Client: How does a small helical protein grip a surface where greasy and polar groups lie side by side? My target is an actinomycete HTH arsR-type domain-containing protein.

Target: MAAAFKALSDPVRVRLLSLIASHPGGEAYVNTLSSAFDLTGPTISHHLRVLRNAGLIDCERRGTWVFYWVIPSALERLSAVLNVPAKTVP

Starting minibinder: SEEKRRIIREFLEEMEERYPSPEERARHAGLIELAVEAMEEMSSEADIRLYKQGMKDLLAYIDRLAQ

Co-folded model of the target and the binder:
Amino acid sequence: MAAAFKALSDPVRVRLLSLIASHPGGEAYVNTLSSAFDLTGPTISHHLRVLRNAGLIDCERRGTWVFYWVIPSALERLSAVLNVPAKTVP
Amino acid sequence: SEEKRRIIREFLEEMEERYPSPEERARHAGLIELAVEAMEEMSSEADIRLYKQGMKDLLAYIDRLAQ
């Protein structure tokens, strides 16, 4: 859960996540995602890896392309958990 | 900065419009608070605007999942 909060504290990553979520069919090609930003391919791949490691998205290679999709249960759990106060507030 | 405060204020006003009932606002309160905290930490107006738009779209997506 902490990784998900950190992943969503970056403007590029939040926008990436929303683009994947809104893409027709719920999946997006990496090239479509890269074209939406004025950023290099490796930079976009880094952000996608952070989102995937946080458990918010997954991916699959299909031929020469990589497709990304949002894990809906992860977003549902994040939304539900965020309405409960954190007990470990310093 | 005044521009950051204006963008955050607009975000909060848009959230009150989108979620007029206390129950709807409570469901999203955590993500809205996360968004305000994140925008407060940013220094670039472009980053803040990008983040605001992305968070609005994410909340809309979460609403569609609940339907």

Consultant: It has to cover the hydrocarbon without depriving nearby polar groups of partners. Every structure and binding effect here is computed, not measured.

The site is mostly helical. The binder's second helix lies against target Leu8, Ser9, Leu78, Leu82 and Asn83, while its third runs from target Pro11 and Arg15 to Pro72 and Leu75. Each mutant is compared with the parent, meaning the best design so far.

Client: What happens with D47E and Y51N together?

Consultant: The mutant is predicted to bind far worse. In the parent's third helix, Asp47 rests on target Pro11, while Tyr51 hydrogen-bonds to the backbone of target Leu8 and covers the stretch through Pro11, plus Val14. The mutant has no reliable placement. Asparagine lacks tyrosine's reach and broad face, a plausible cause, though either replacement could contribute.

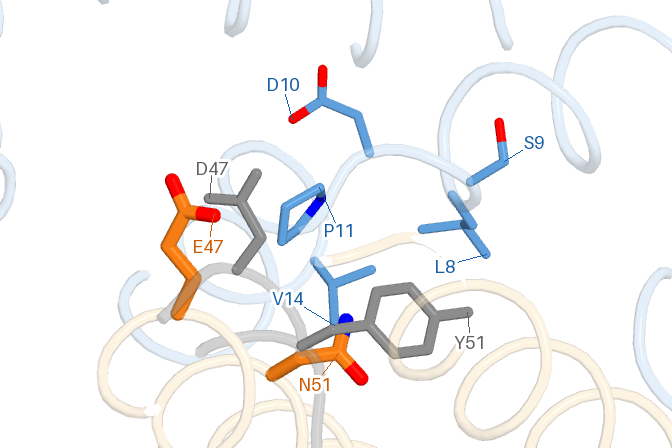
Y51N and D47E near target Leu8, Pro11 and Val14, with old side chains gray, new ones orange and target residues blue. Throughout, dashed lines are the polar contacts of just the one model drawn; only those that persist from model to model count as bonds in the text.

Client: And L50K, on the same helix?

Consultant: That is a predicted loss. Binder Leu50 lies against target Pro11 and Arg15; with lysine, the complex cannot be modelled confidently. Putting a positive charge beside arginine, in place of a branched hydrocarbon, is probably unfavorable.

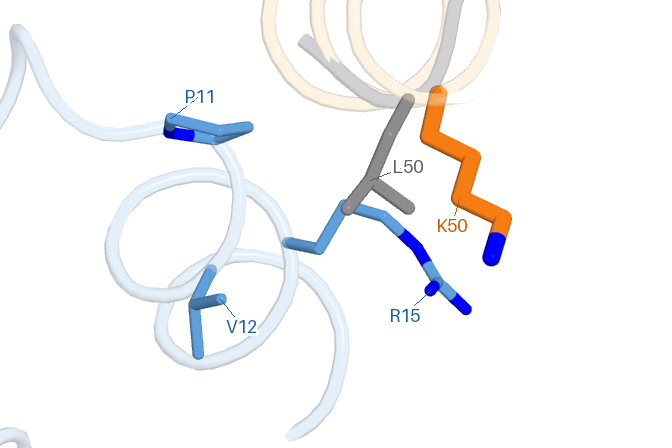
L50K with target Pro11, Val12 and Arg15.

Client: How does I62L fare?

Consultant: It is predicted to be helpful and joins the parent. Late in the third helix, isoleucine only grazes target Leu75 and Ser79, whereas leucine settles against Leu75. Binder Leu50 also picks up target Val12. Moving the branch farther from the backbone seems to improve the fit.

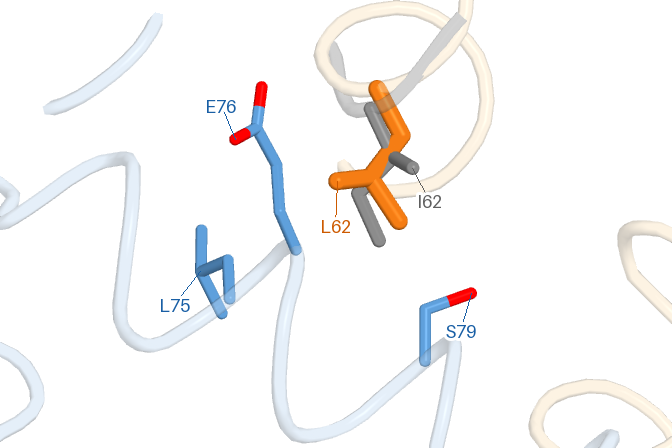
I62L with target Leu75, Glu76 and Ser79.

Client: What about H28N with G30Y, in the second helix?

Consultant: The pair is inferior by the score. Binder position 28 brushes target Asn83 either way. Tyr30 reaches target Phe5 and Leu82, and binder Leu34 gains Phe5, but Gly30's backbone hydrogen bond to Asn83 disappears. A bulky ring may prevent that close approach, although this mutant cannot separate the replacements.

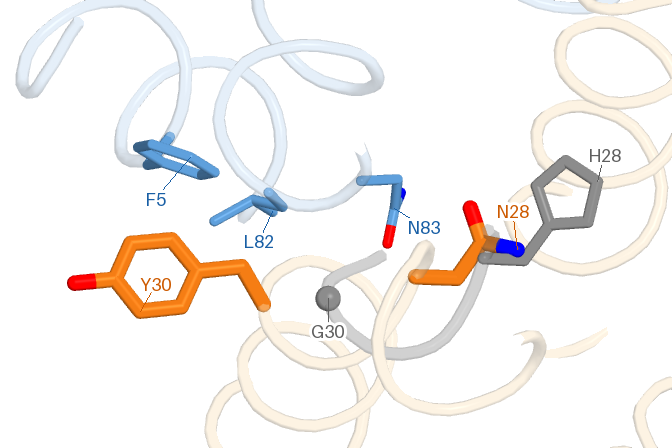
G30Y and H28N with target Phe5, Leu82 and Asn83.

Client: What does A38Q do?

Consultant: It gives a predicted gain and is kept. Alanine, late in the second helix, scarcely reaches target Ser9. Glutamine lies against it, while binder Tyr51 gives up its own Ser9 contact. A longer polar side chain plausibly suits this small polar neighbor.

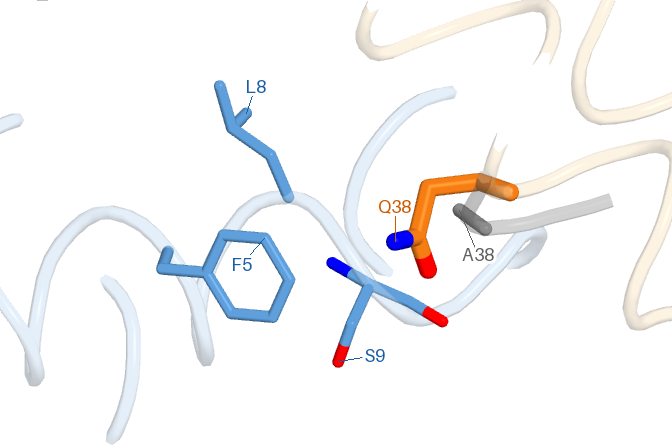
A38Q with target Phe5, Leu8 and Ser9.

Client: Suppose L34F and E37R come together.

Consultant: The mutant is predicted to bind better, so both carry forward. In the second helix, Leu34 touches target Leu8, while Phe34 spans Phe5, Leu8 and Leu82. Binder Leu31 loses target Ser79, and position 37 has no lasting contact before or after. An aromatic ring filling a greasy patch is an attractive explanation, but the charge reversal may matter too.

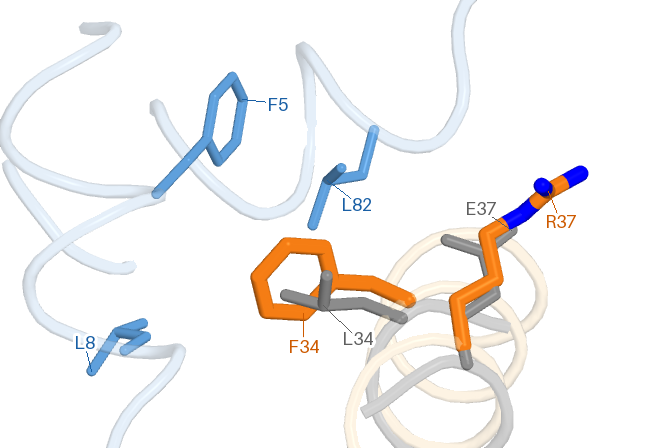
L34F and E37R with target Phe5, Leu8 and Leu82.

Client: Does A26R change anything?

Consultant: It is predicted to be harmless but no improvement, so the parent stays. Early in the second helix, both residues merely skim target Asn83. Arginine apparently finds no partner for its charge.

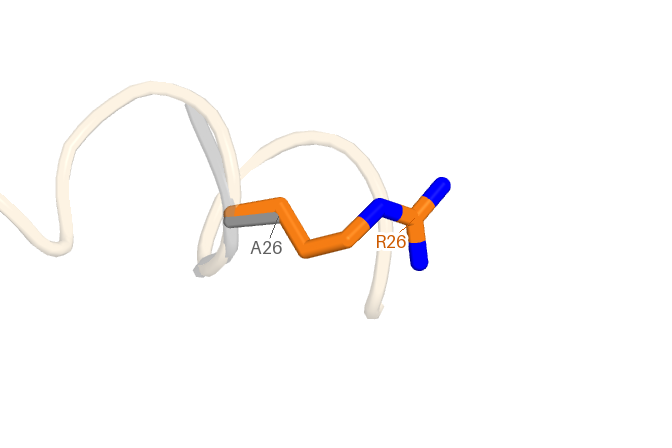
A26R, with no target residue near enough to draw.

Client: How about G30I with D57N?

Consultant: That brings a large predicted loss. Ile30 trades glycine's backbone bond to target Asn83 for contact with Phe5 and Leu82. In the third helix, Asp57's salt bridge to target Arg15 goes, and neutral Asn57 just grazes Ser18. Binder Leu31 and Phe34 both lose Leu82, despite new contacts from Arg27 to target Ser79 and Phe34 to Ser9. Crowding and the missing charge pair could both be responsible.

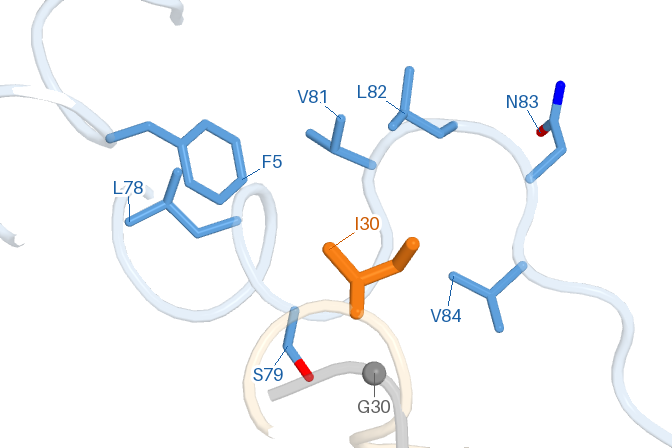
G30I with target residues including Phe5, Leu82 and Asn83.

Client: And A26I with L58F?

Consultant: Together they are predicted to be very harmful. Ile26 loses alanine's faint touch on target Asn83. Midway along the third helix, Leu58 sits against target Leu17 and Ser18; Phe58 contacts Leu17 and Leu75 and makes a backbone hydrogen bond with Ser18. Binder Gly54 also bonds to Ser18, and Leu62 gains target Ser79. These added contacts leave the loss unexplained.

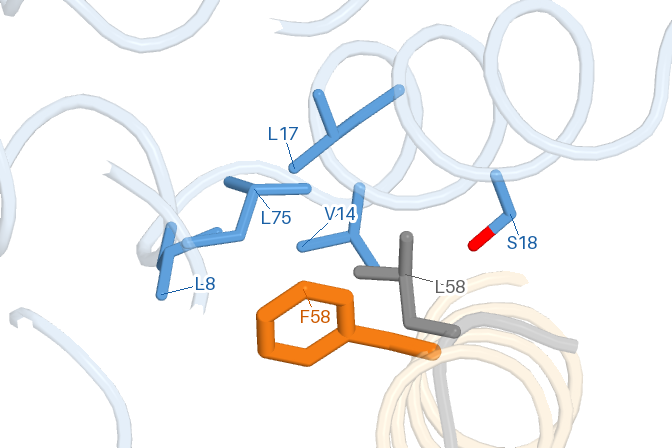
L58F with target Val14, Leu17, Ser18 and Leu75.

Client: What comes of E2R and E33R?

Consultant: This mutant is superior by the score and becomes the parent. Neither glutamate holds a steady contact. Arg2, in the first helix, remains free of the target, and Arg33, in the second, only brushes target Leu82. The contacts explain little. Overall charge or the binder's own stability might be involved, and neither replacement can be credited alone.

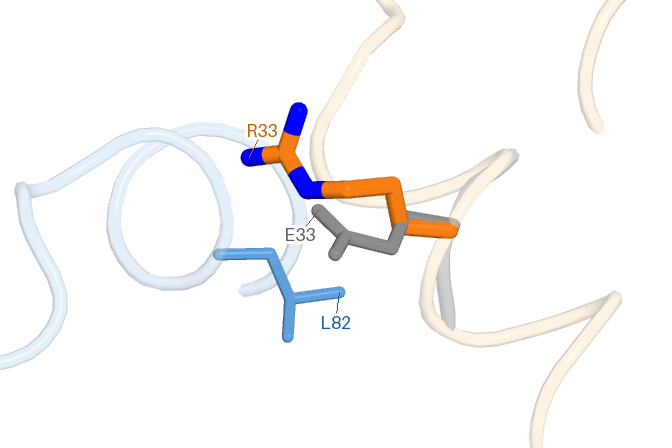
E33R with target Leu82.

Client: Where does L31M leave us?

Consultant: Level with the parent by the score, so it is not adopted. In the second helix, leucine meets target Leu82; methionine keeps that contact and adds Ser79. Either hydrophobic side chain appears adequate.

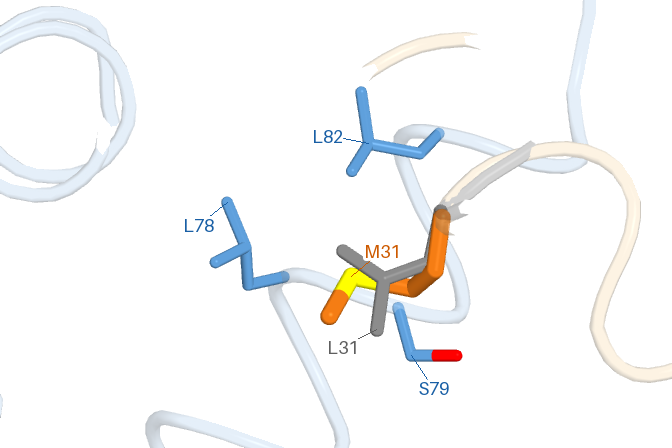
L31M with target Leu78, Ser79 and Leu82.

Client: What if L50D is combined with D57S?

Consultant: The combination is predicted to bind worse. Binder Leu50 covers target Pro11, Val12 and Arg15, but aspartate retains only Arg15. Ser57 gives up the Arg15 salt bridge and hardly reaches target Ser18. An acid at position 50 apparently cannot make up for the lost packing and charge pair, whose separate costs are unknown.

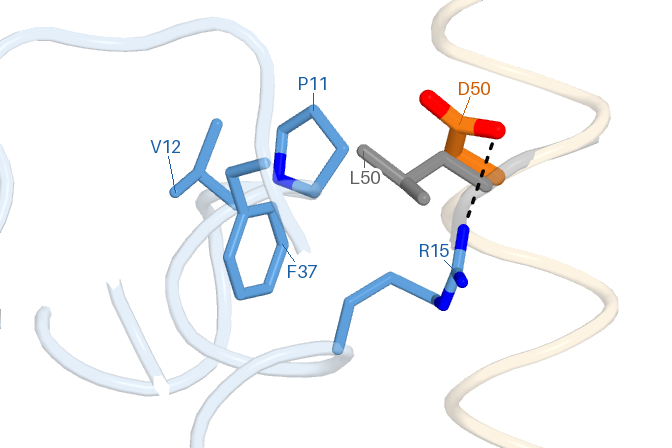
L50D with target Pro11, Val12, Arg15 and Phe37.

Client: What about L58F alone?

Consultant: It is far inferior by the score, so this replacement can do the damage without A26I. Phenylalanine again exchanges leucine's packing on target Ser18 for a backbone bond, keeps Leu17 and adds Leu75. Binder Gly54 and Leu62 regain the contacts seen with that pair, and Leu31 makes a backbone bond with target Asn83. Perhaps the ring forces a poorer seating, though the contacts do not establish that.

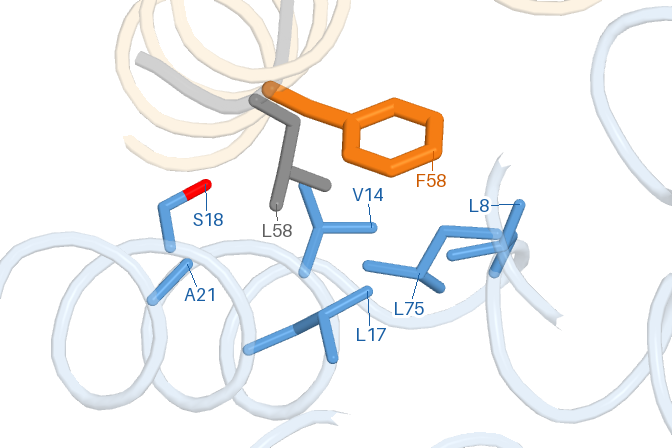
L58F with target Leu17, Ser18, Ala21 and Leu75.

Client: And H28N alone?

Consultant: There is essentially no predicted change, and the parent stands. Histidine and asparagine both sit at the fringe of target Asn83. This points to G30Y as the earlier pair's problem, although the parent has since changed.

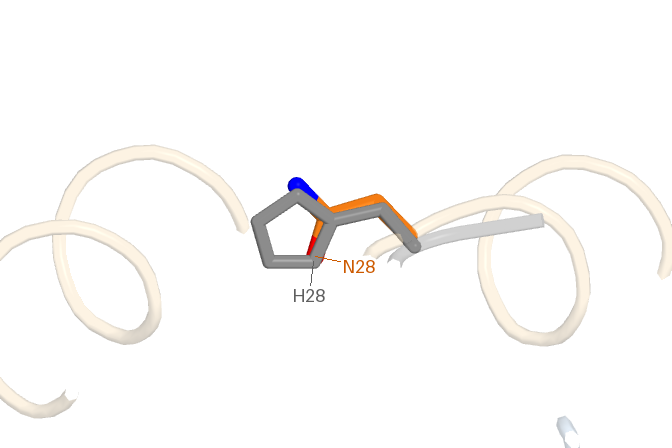
H28N, with no target residue within drawing range.

Client: How does L50Y turn out?

Consultant: It is predicted to be harmful. Tyrosine keeps leucine's contacts with target Pro11, Val12 and Arg15 and adds Phe37. However, binder Asp57 loses its salt bridge to Arg15, which now lies against binder Gln53. The larger ring may disturb the arginine, suggesting that position 50 needs compactness as well as hydrophobicity.

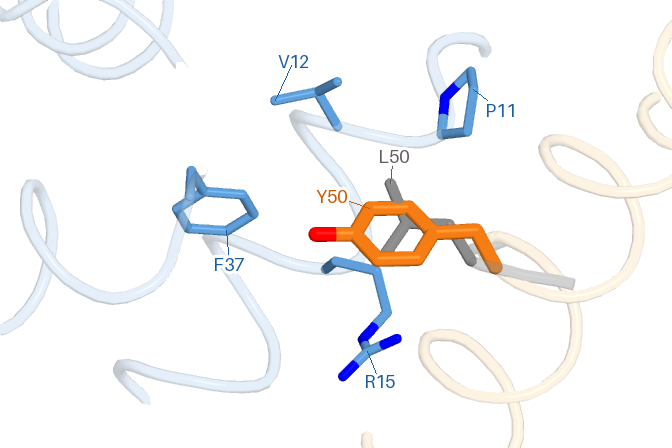
L50Y with target Pro11, Val12, Arg15 and Phe37.

Client: What of A29G with L31M?

Consultant: The pair is predicted to be harmless, without displacing the parent. Binder position 29 only skirts target Asn83 as alanine or glycine, and Met31 again adds target Ser79 to Leu82. Alanine's methyl group seems to contribute little here.

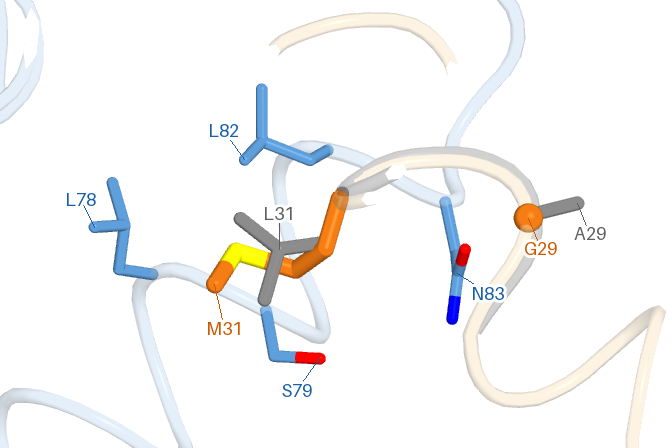
L31M and A29G with target Leu78, Ser79, Leu82 and Asn83.

Client: What is the effect of L58A?

Consultant: The predicted loss is large. Alanine abandons leucine's contact with target Leu17 and scarcely meets Ser18, which binder Asp57 now leans on. It probably leaves a hollow. Since phenylalanine also fares badly, this spot appears to need leucine's intermediate size and shape.

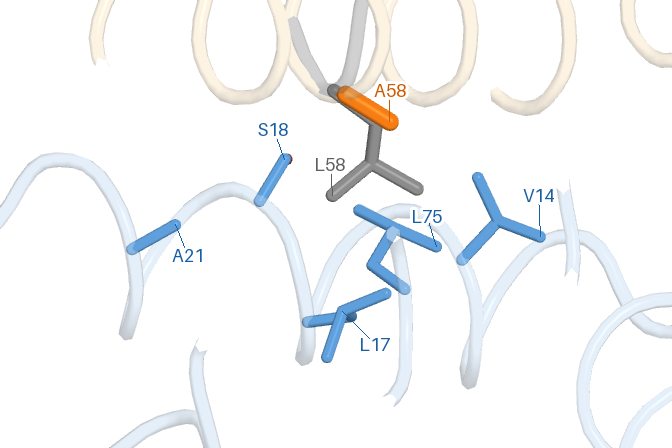
L58A with target Val14, Leu17, Ser18 and Leu75.

Client: And Y51E with L65V?

Consultant: That mutant is predicted to bind much worse. In the parent, Tyr51 bonds to target Leu8's backbone and covers Asp10, Pro11 and Val14, while Leu65, near the binder's end, rests on target Pro72 and Glu76. No dependable arrangement emerges for the mutant. Glutamate removes the ring and may repel Asp10, and valine has less reach, so either could be costly.

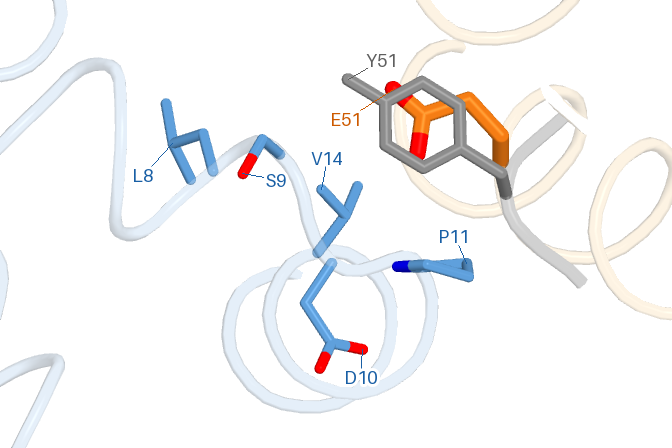
Y51E with target Leu8, Asp10, Pro11 and Val14.

Client: Which design comes out best overall?

Consultant: The one carrying E2R, E33R, L34F, E37R, A38Q and I62L. It is predicted to bind far better than the start, with a confidently modelled interface.

Final sequence: SREKRRIIREFLEEMEERYPSPEERARHAGLIRFAVRQMEEMSSEADIRLYKQGMKDLLAYLDRLAQ

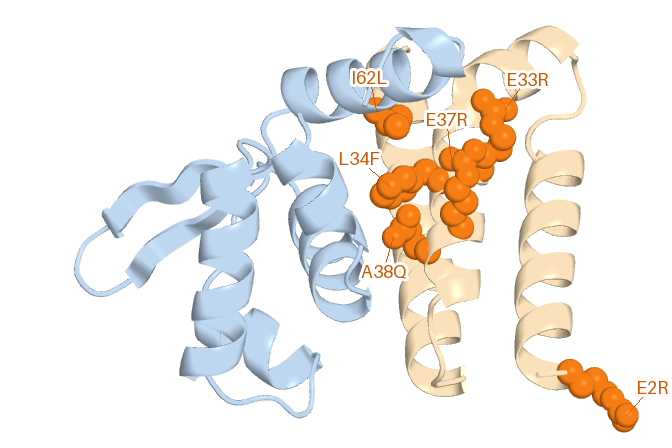
The final complex, with the target pale blue, the binder pale orange and side chains changed from the start as orange spheres.

Client: So what does this target want from a binder?

Consultant: The predictions favor well-fitted hydrophobic side chains with a few polar partners. On the binder's third helix, that means leucine at 50 against target Pro11 and Val12, at 58 against Leu17, and at 62 against Leu75. Binder Tyr61 and Leu65 extend the cover to target Val70 and Pro72. Tyr51, with its ring and hydrogen bond, and Asp57, paired with target Arg15, look worth keeping, although neither is replaced alone.

On the second helix, they favor Gly30 for close backbone approach to target Asn83, leucine or methionine at 31, and glutamine at 38 beside target Ser9. Phe34 suits the patch of target Phe5, Leu8 and Leu82, though its gain is shared with E37R. Arginines at binder positions 2, 33 and 37 accompany predicted gains for unclear reasons, while 26, 28 and 29 tolerate some change.

They argue against charge or an aromatic ring at 50, a much larger or smaller residue at 58, and probably bulk at 30 or loss of the ring at 51. Extra contacts alone do not ensure better predicted binding, especially when they displace an existing polar interaction.